The target is trafficking protein particle complex subunit 2 from red algae (Rhodophyta), possibly one domain of it. The site combines a strand with neighbouring loops and helices, and the binder is a 123-residue nanobody.

Target sequence: MPTLAIVSPNDRPVFEATFPQAFAGKHVVVEQLVLHSSLDMVDEKMWDTRDMYLRVVDRYHDQSISAFVTPSNYRFLLLHDTGEEDGIKHFFTDLHDLFIKATLNPLYVESEPIRSTSFHDKVMLLARKYL

Starting binder: QLQLVESGGGLVQPGGSLRLSCEASGFTFSDYAMGWYRQAPGKQRELVAFIDIYYNPAYADSVKGRFTISRDNAKNTVYLQMNSLRPEDTAIYYCAKSSNEYGTPDEGTFDYWGKGTPVTVSS

Predicted complex (target, then binder):
Amino acid sequence: MPTLAIVSPNDRPVFEATFPQAFAGKHVVVEQLVLHSSLDMVDEKMWDTRDMYLRVVDRYHDQSISAFVTPSNYRFLLLHDTGEEDGIKHFFTDLHDLFIKATLNPLYVESEPIRSTSFHDKVMLLARKYL
Amino acid sequence: QLQLVESGGGLVQPGGSLRLSCEASGFTFSDYAMGWYRQAPGKQRELVAFIDIYYNPAYADSVKGRFTISRDNAKNTVYLQMNSLRPEDTAIYYCAKSSNEYGTPDEGTFDYWGKGTPVTVSS
């Protein structure tokens, strides 16, 4: 089950999700902690390339953590075992477009959670399409 | 003063539907995960559903596909749409608030409950 985090420049989570959404009465707390522990690896890896998409930056057991860093230093982190780099890149690229639209809203406050059902629903559609 | 007020419970036939509402006050509603617990006579209270601050829902296996949780942050209200009701869904349903502001909730993070609204499913 892929797990996503979007983390602000101040290392605060602004969005979290699991794909598919859990219907079993569980929430994936451990996976979110694992994603946040990878921020040091993301920061190190971003100096090795000029691309926003950093590919795999860390591993956890038999899963990979892929990362994407926006120009404003928001980090998109995905825990997965898919091995499909093109799918993940497309997911992050389209997620970045959604993120820009959500954060350009004049009511959005930097580093605060994205509290939008529209953003949530569109992210779920992207995950179904590419992940 | 922190307050959770449930409504929408009642008597319904098997296969019927009910929509529970919980109006919250006394805290910043949008910063907390919200949930629904239920307790049948002689049983322990169990988590039925929750929804986090990012609008991600989660459900107990016993209700998945039949119940839908949602929240309206503008109205400080969380809802539970209950469809295809069964006699075993008979319980008092409690609205619950998480202890953590930004929490990634699990079954143990809910620490405040309302007074509950009774639901009876019987022929």

All structures and outcomes here are computed, not measured. Numbering runs sequentially along each chain, without an antibody scheme. Each mutant carries substitutions in the binder and is compared with the reference, the best design so far.

## Mutant 1: S30F

Q: Would S30F, in CDR1, be a gain or a loss for binding?

A: A predicted loss, so Ser30 stays. Both serine and phenylalanine rest against target Arg115 and hydrogen-bond to it through their backbone. The bulky ring finds no new partner, and the contacts don't explain the drop.

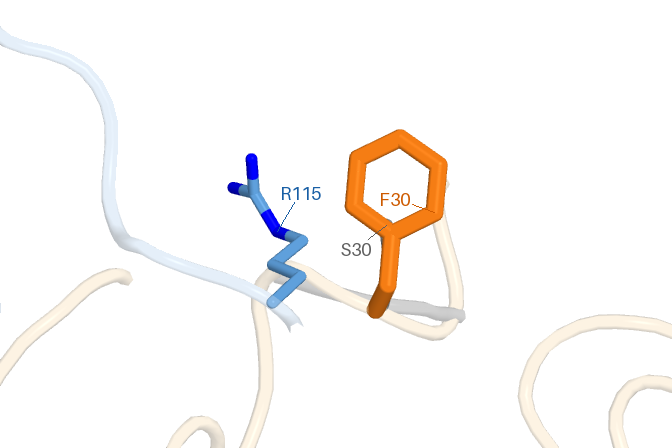
S30F beside target Arg115, with the old side chain gray, the new one orange and the target blue. The close-ups each come from a single predicted structure, whose polar contacts are dashed; the text counts only contacts that most of the models share.

## Mutant 2: Y54D

Q: Assume Y54D is introduced in CDR2. Is binding predicted to drop?

A: Yes, sharply, and Tyr54 stays. Tyrosine lies against target Val14, Phe15, Glu16 and Pro113, whereas the aspartate mutant cannot be placed reliably. Aspartate probably covers too little of this patch, and its charge may repel Glu16.

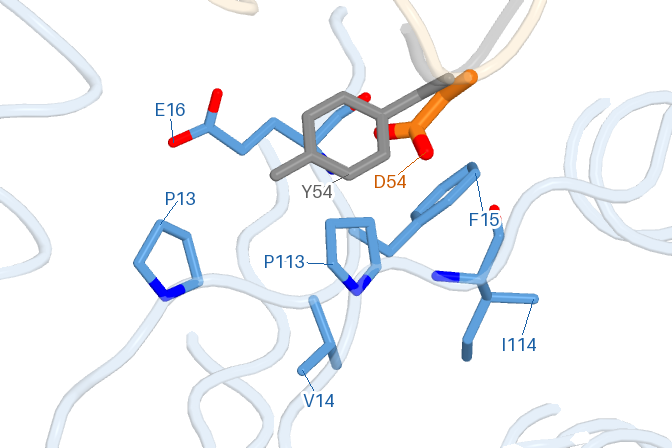
Y54D laid onto the reference pose, among target residues Pro13 to Glu16, Pro113 and Ile114.

## Mutant 3: N56Y

Q: Does N56Y, in CDR2, leave binding better or worse than the reference?

A: Worse, as modelled, so Asn56 remains. Asparagine touches target Ala17 and hydrogen-bonds to His120 and the Glu16 backbone. Tyrosine trades these for packing against target Gln21 and His120, and the binder shifts. New hydrogen bonds form elsewhere, but binder Asp31 loses its salt bridge to target Arg115, and binder Tyr55 leaves target Ser116 and Thr117. A compact amide seems to fit better.

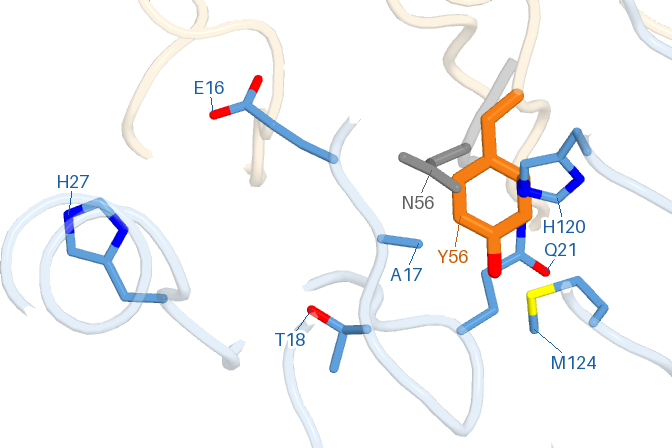
N56Y with target residues including Glu16, Ala17, Gln21 and His120.

## Mutant 4: S30Q

Q: Should S30Q, in CDR1, be avoided?

A: No, it boosts predicted binding and becomes the reference. Glutamine keeps serine's backbone hydrogen bond and packing with target Arg115. A long, neutral, polar side chain may suit arginine's company, though the unchanged contacts cannot confirm this.

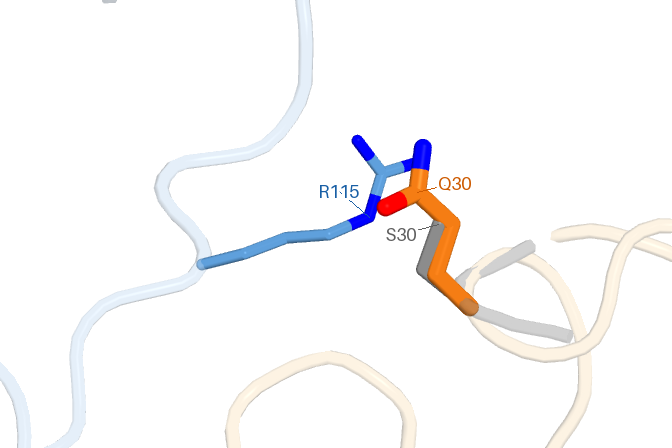
S30Q beside target Arg115.

## Mutant 5: Y54H

Q: Y54H, in CDR2, would impair recognition of the target. True?

A: True, predicted recognition suffers badly, and Tyr54 stays. Tyrosine's fit between the target strand and Pro113 gives way to an uncertain pose. Histidine is aromatic but smaller and more polar, so a ring alone appears insufficient.

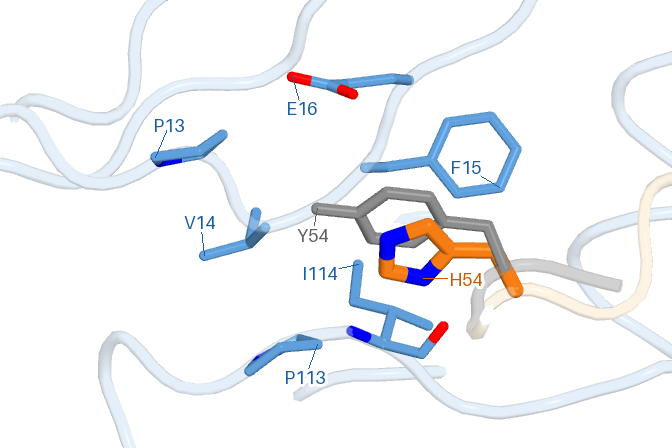
Y54H laid onto the reference pose, near target Val14, Phe15, Glu16 and Pro113.

## Mutant 6: Q30D

Q: Would Q30D, in CDR1, be a gain or a loss?

A: A loss in computed binding, so Gln30 is kept. Aspartate could in principle pair with target Arg115, yet no salt bridge appears. It only repeats glutamine's packing and backbone hydrogen bond, leaving the decline unexplained.

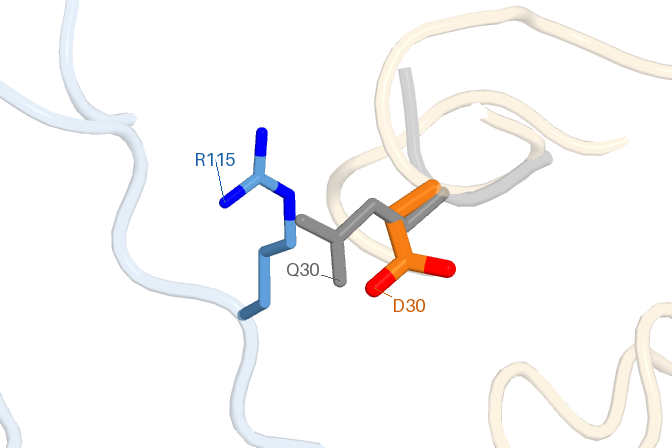
Q30D beside target Arg115.

## Mutant 7: Y54S

Q: Suppose CDR2 receives Y54S. Is binding expected to fall?

A: Yes, steeply, and the reference holds. No dependable pose emerges. Serine retains a hydroxyl but presumably cannot span the target surface from Val14 to Pro113 as tyrosine's ring does.

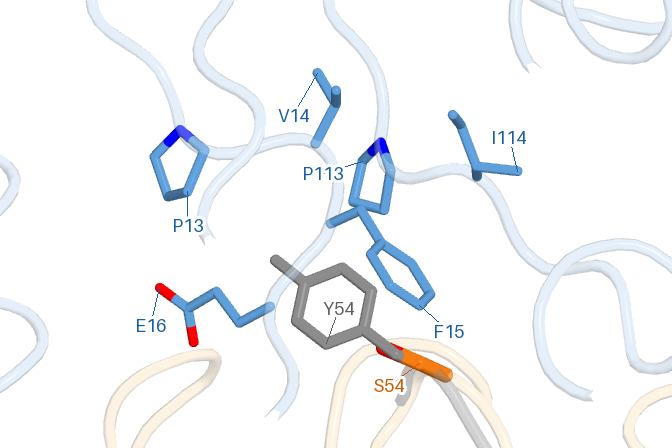
Y54S laid onto the reference pose, near target Val14, Phe15, Glu16 and Pro113.

## Mutant 8: D106F

Q: Is binding better or worse with D106F, in CDR3?

A: Predicted to be worse, so Asp106 stays. Aspartate only grazes target Ala24, while phenylalanine settles against His27 and Val29. Meanwhile, binder framework residue Ala60 loses contact with target Phe23, a cost that may outweigh the new packing.

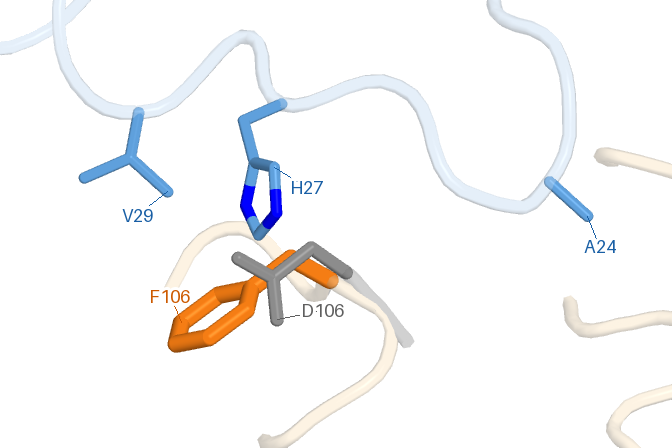
D106F with target Ala24, His27 and Val29.

## Mutant 9: Q30S+N100R+D106G

Q: Should Q30S+N100R+D106G, spanning CDR1 and CDR3, be avoided?

A: Yes, predicted binding drops greatly, and none is kept. Binder Arg100 forms a salt bridge with target Glu16, where asparagine had no stable partner. Ser30 lacks glutamine's hold on target Arg115, and Gly106 brushes target Gly25 rather than Ala24.

The pose also moves. Binder Ile53 leaves target Pro113, and binder Tyr54 swaps target Val14 and Glu16 for Ile114, Thr117 and His120. That displacement may explain the loss, but no single substitution can be blamed.

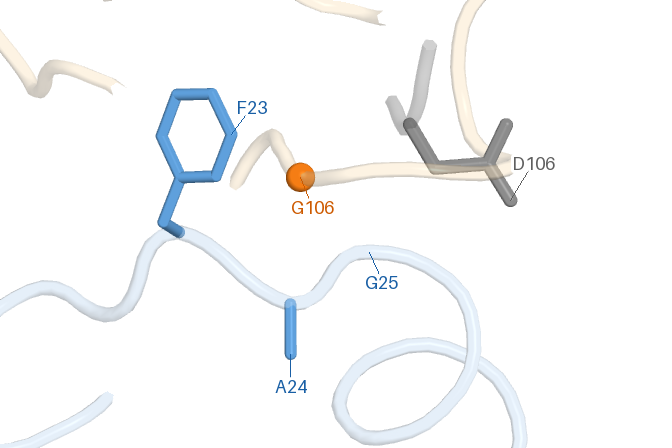
D106G with target Phe23, Ala24 and Gly25.

## Mutant 10: P57T

Q: P57T, in CDR2, would impair recognition. True?

A: Not true; recognition is predicted to improve, and Thr57 joins Gln30 in the reference. Proline simply leans on target Gln21, whereas threonine hydrogen-bonds to it through its backbone. Replacing proline frees a backbone NH and relaxes the chain, either of which could permit this bond.

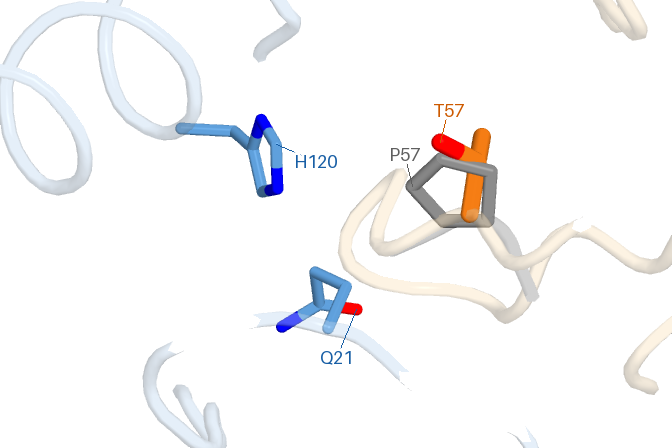
P57T with target Gln21 and His120.

## Mutant 11: Y54S

Q: With Thr57 in place, would Y54S be a gain or a loss?

A: A large predicted loss, so Tyr54 remains. Without the ring against the target strand and Pro113, the pose is again uncertain. The nearby threonine apparently cannot compensate.

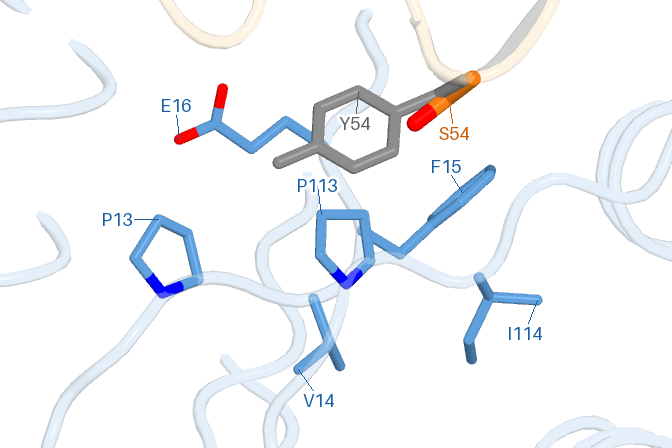
Y54S laid onto the reference pose, among target residues Pro13 to Glu16, Pro113 and Ile114.

## Mutant 12: Y59M

Q: Assume Y59M is made in CDR2. Is binding predicted to drop?

A: No, it stays about level, and the reference keeps Tyr59. Both side chains merely skim target Phe23, suggesting a peripheral position.

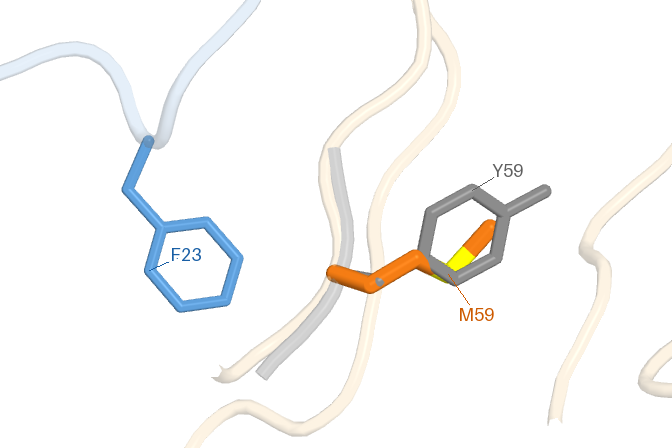
Y59M beside target Phe23.

## Mutant 13: Y55W

Q: With Y55W in CDR2, does the nanobody hold the target more or less tightly than the reference does?

A: Less tightly, by prediction, so Tyr55 stays. Either ring lies along target Arg115, Ser116, Thr117 and His120, with the binder backbone hydrogen-bonded to His120. Tryptophan may be too bulky, but the contacts reveal no cause.

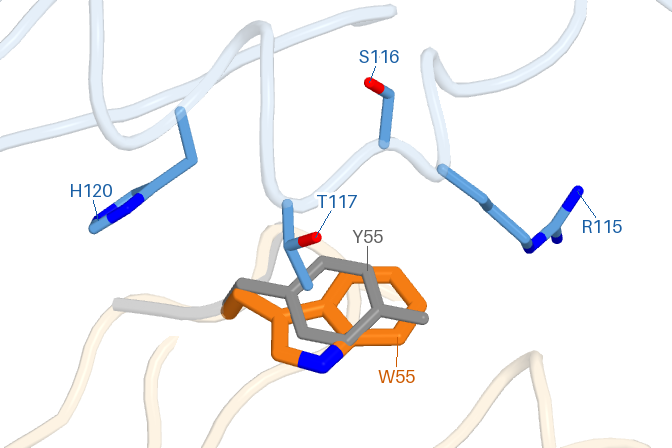
Y55W with target Arg115, Ser116, Thr117 and His120.

## Mutant 14: D52N+A58G+Y59I

Q: Should D52N+A58G+Y59I, all in CDR2, be avoided?

A: Yes, modelled binding falls, and the reference stands. Binder position 52 has no lasting contact before or after, and position 59 still skims target Phe23. Binder Ala58 sits against target Ala22 and Phe23, which glycine hardly reaches. The missing methyl group is a plausible cause, though it is not tested alone.

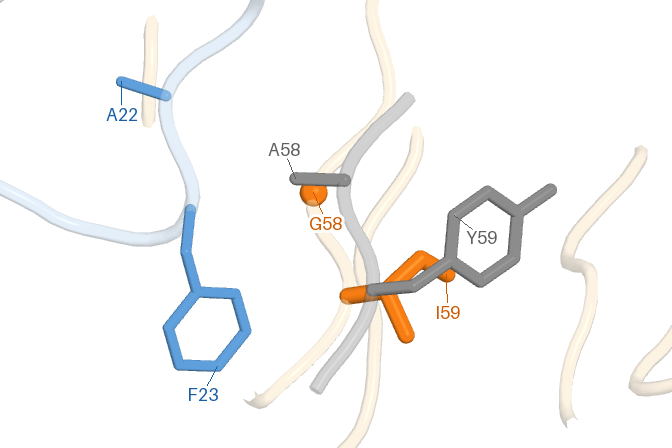
A58G+Y59I with target Ala22 and Phe23.

## Mutant 15: F50Y+D52N+G103Q

Q: F50Y+D52N+G103Q, across CDR2 and CDR3, would impair recognition. True?

A: Not true; predicted recognition improves, and all three enter the reference. Binder Tyr50 meets target Phe23 as phenylalanine did, and Gln103, like glycine, has no stable contact. Asn52, unlike aspartate, hydrogen-bonds to the target Glu16 backbone, perhaps because its amide can donate a hydrogen. Binder Asn56 switches from that backbone to the backbone of target Thr18 and gains packing against His120. This rearrangement may explain the gain, but the credit belongs to the set.

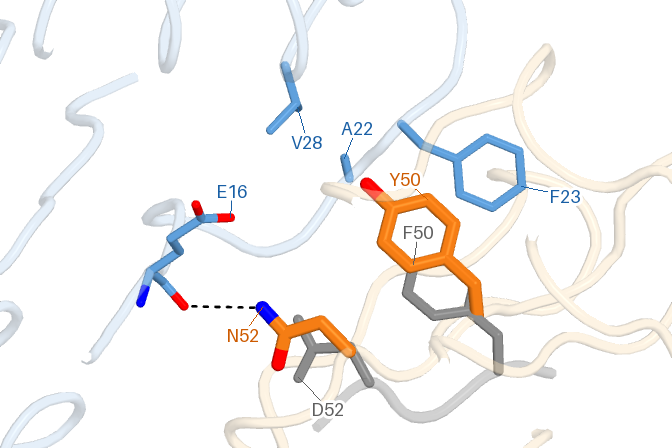
F50Y+D52N with target Glu16, Ala22, Phe23 and Val28.

## What the target wants

The best design carries S30Q+F50Y+D52N+P57T+G103Q. It is predicted to bind far better than the starting design, with a confidently modelled interface.

Final binder: QLQLVESGGGLVQPGGSLRLSCEASGFTFQDYAMGWYRQAPGKQRELVAYINIYYNTAYADSVKGRFTISRDNAKNTVYLQMNSLRPEDTAIYYCAKSSNEYQTPDEGTFDYWGKGTPVTVSS

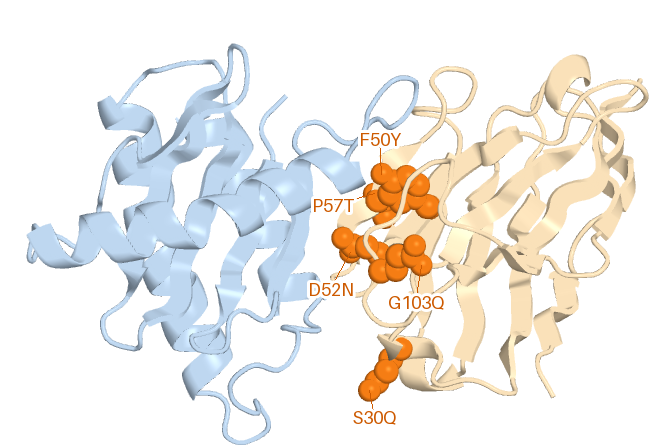
The final complex, with the target pale blue, the binder pale orange and side chains that differ from the start as orange spheres.

The predictions favor an interface centred on CDR2. Above all, they favor tyrosine at binder position 54, covering the target strand and Pro113, with a second tyrosine at 55 along target Arg115 to His120. Small amides at binder positions 52 and 56 bond to the strand's backbone, and threonine at 57 bonds to target Gln21.

Around this core, binder Gln30 and the acidic Asp31 engage target Arg115. Binder Leu47, Tyr50, Ala58 and Ala60 offer largely nonpolar surfaces to target Phe23, and binder Thr104 hydrogen-bonds to target Glu16. Of these, only position 30 is tested alone.

The predictions disfavor aspartate, histidine or serine at binder position 54, tryptophan at 55, aspartate in place of Gln30, and the bulky rings tried at 30, 56 and 106. Glycine at 58 is suspect too. They favor new contacts that leave the existing pose and packing intact.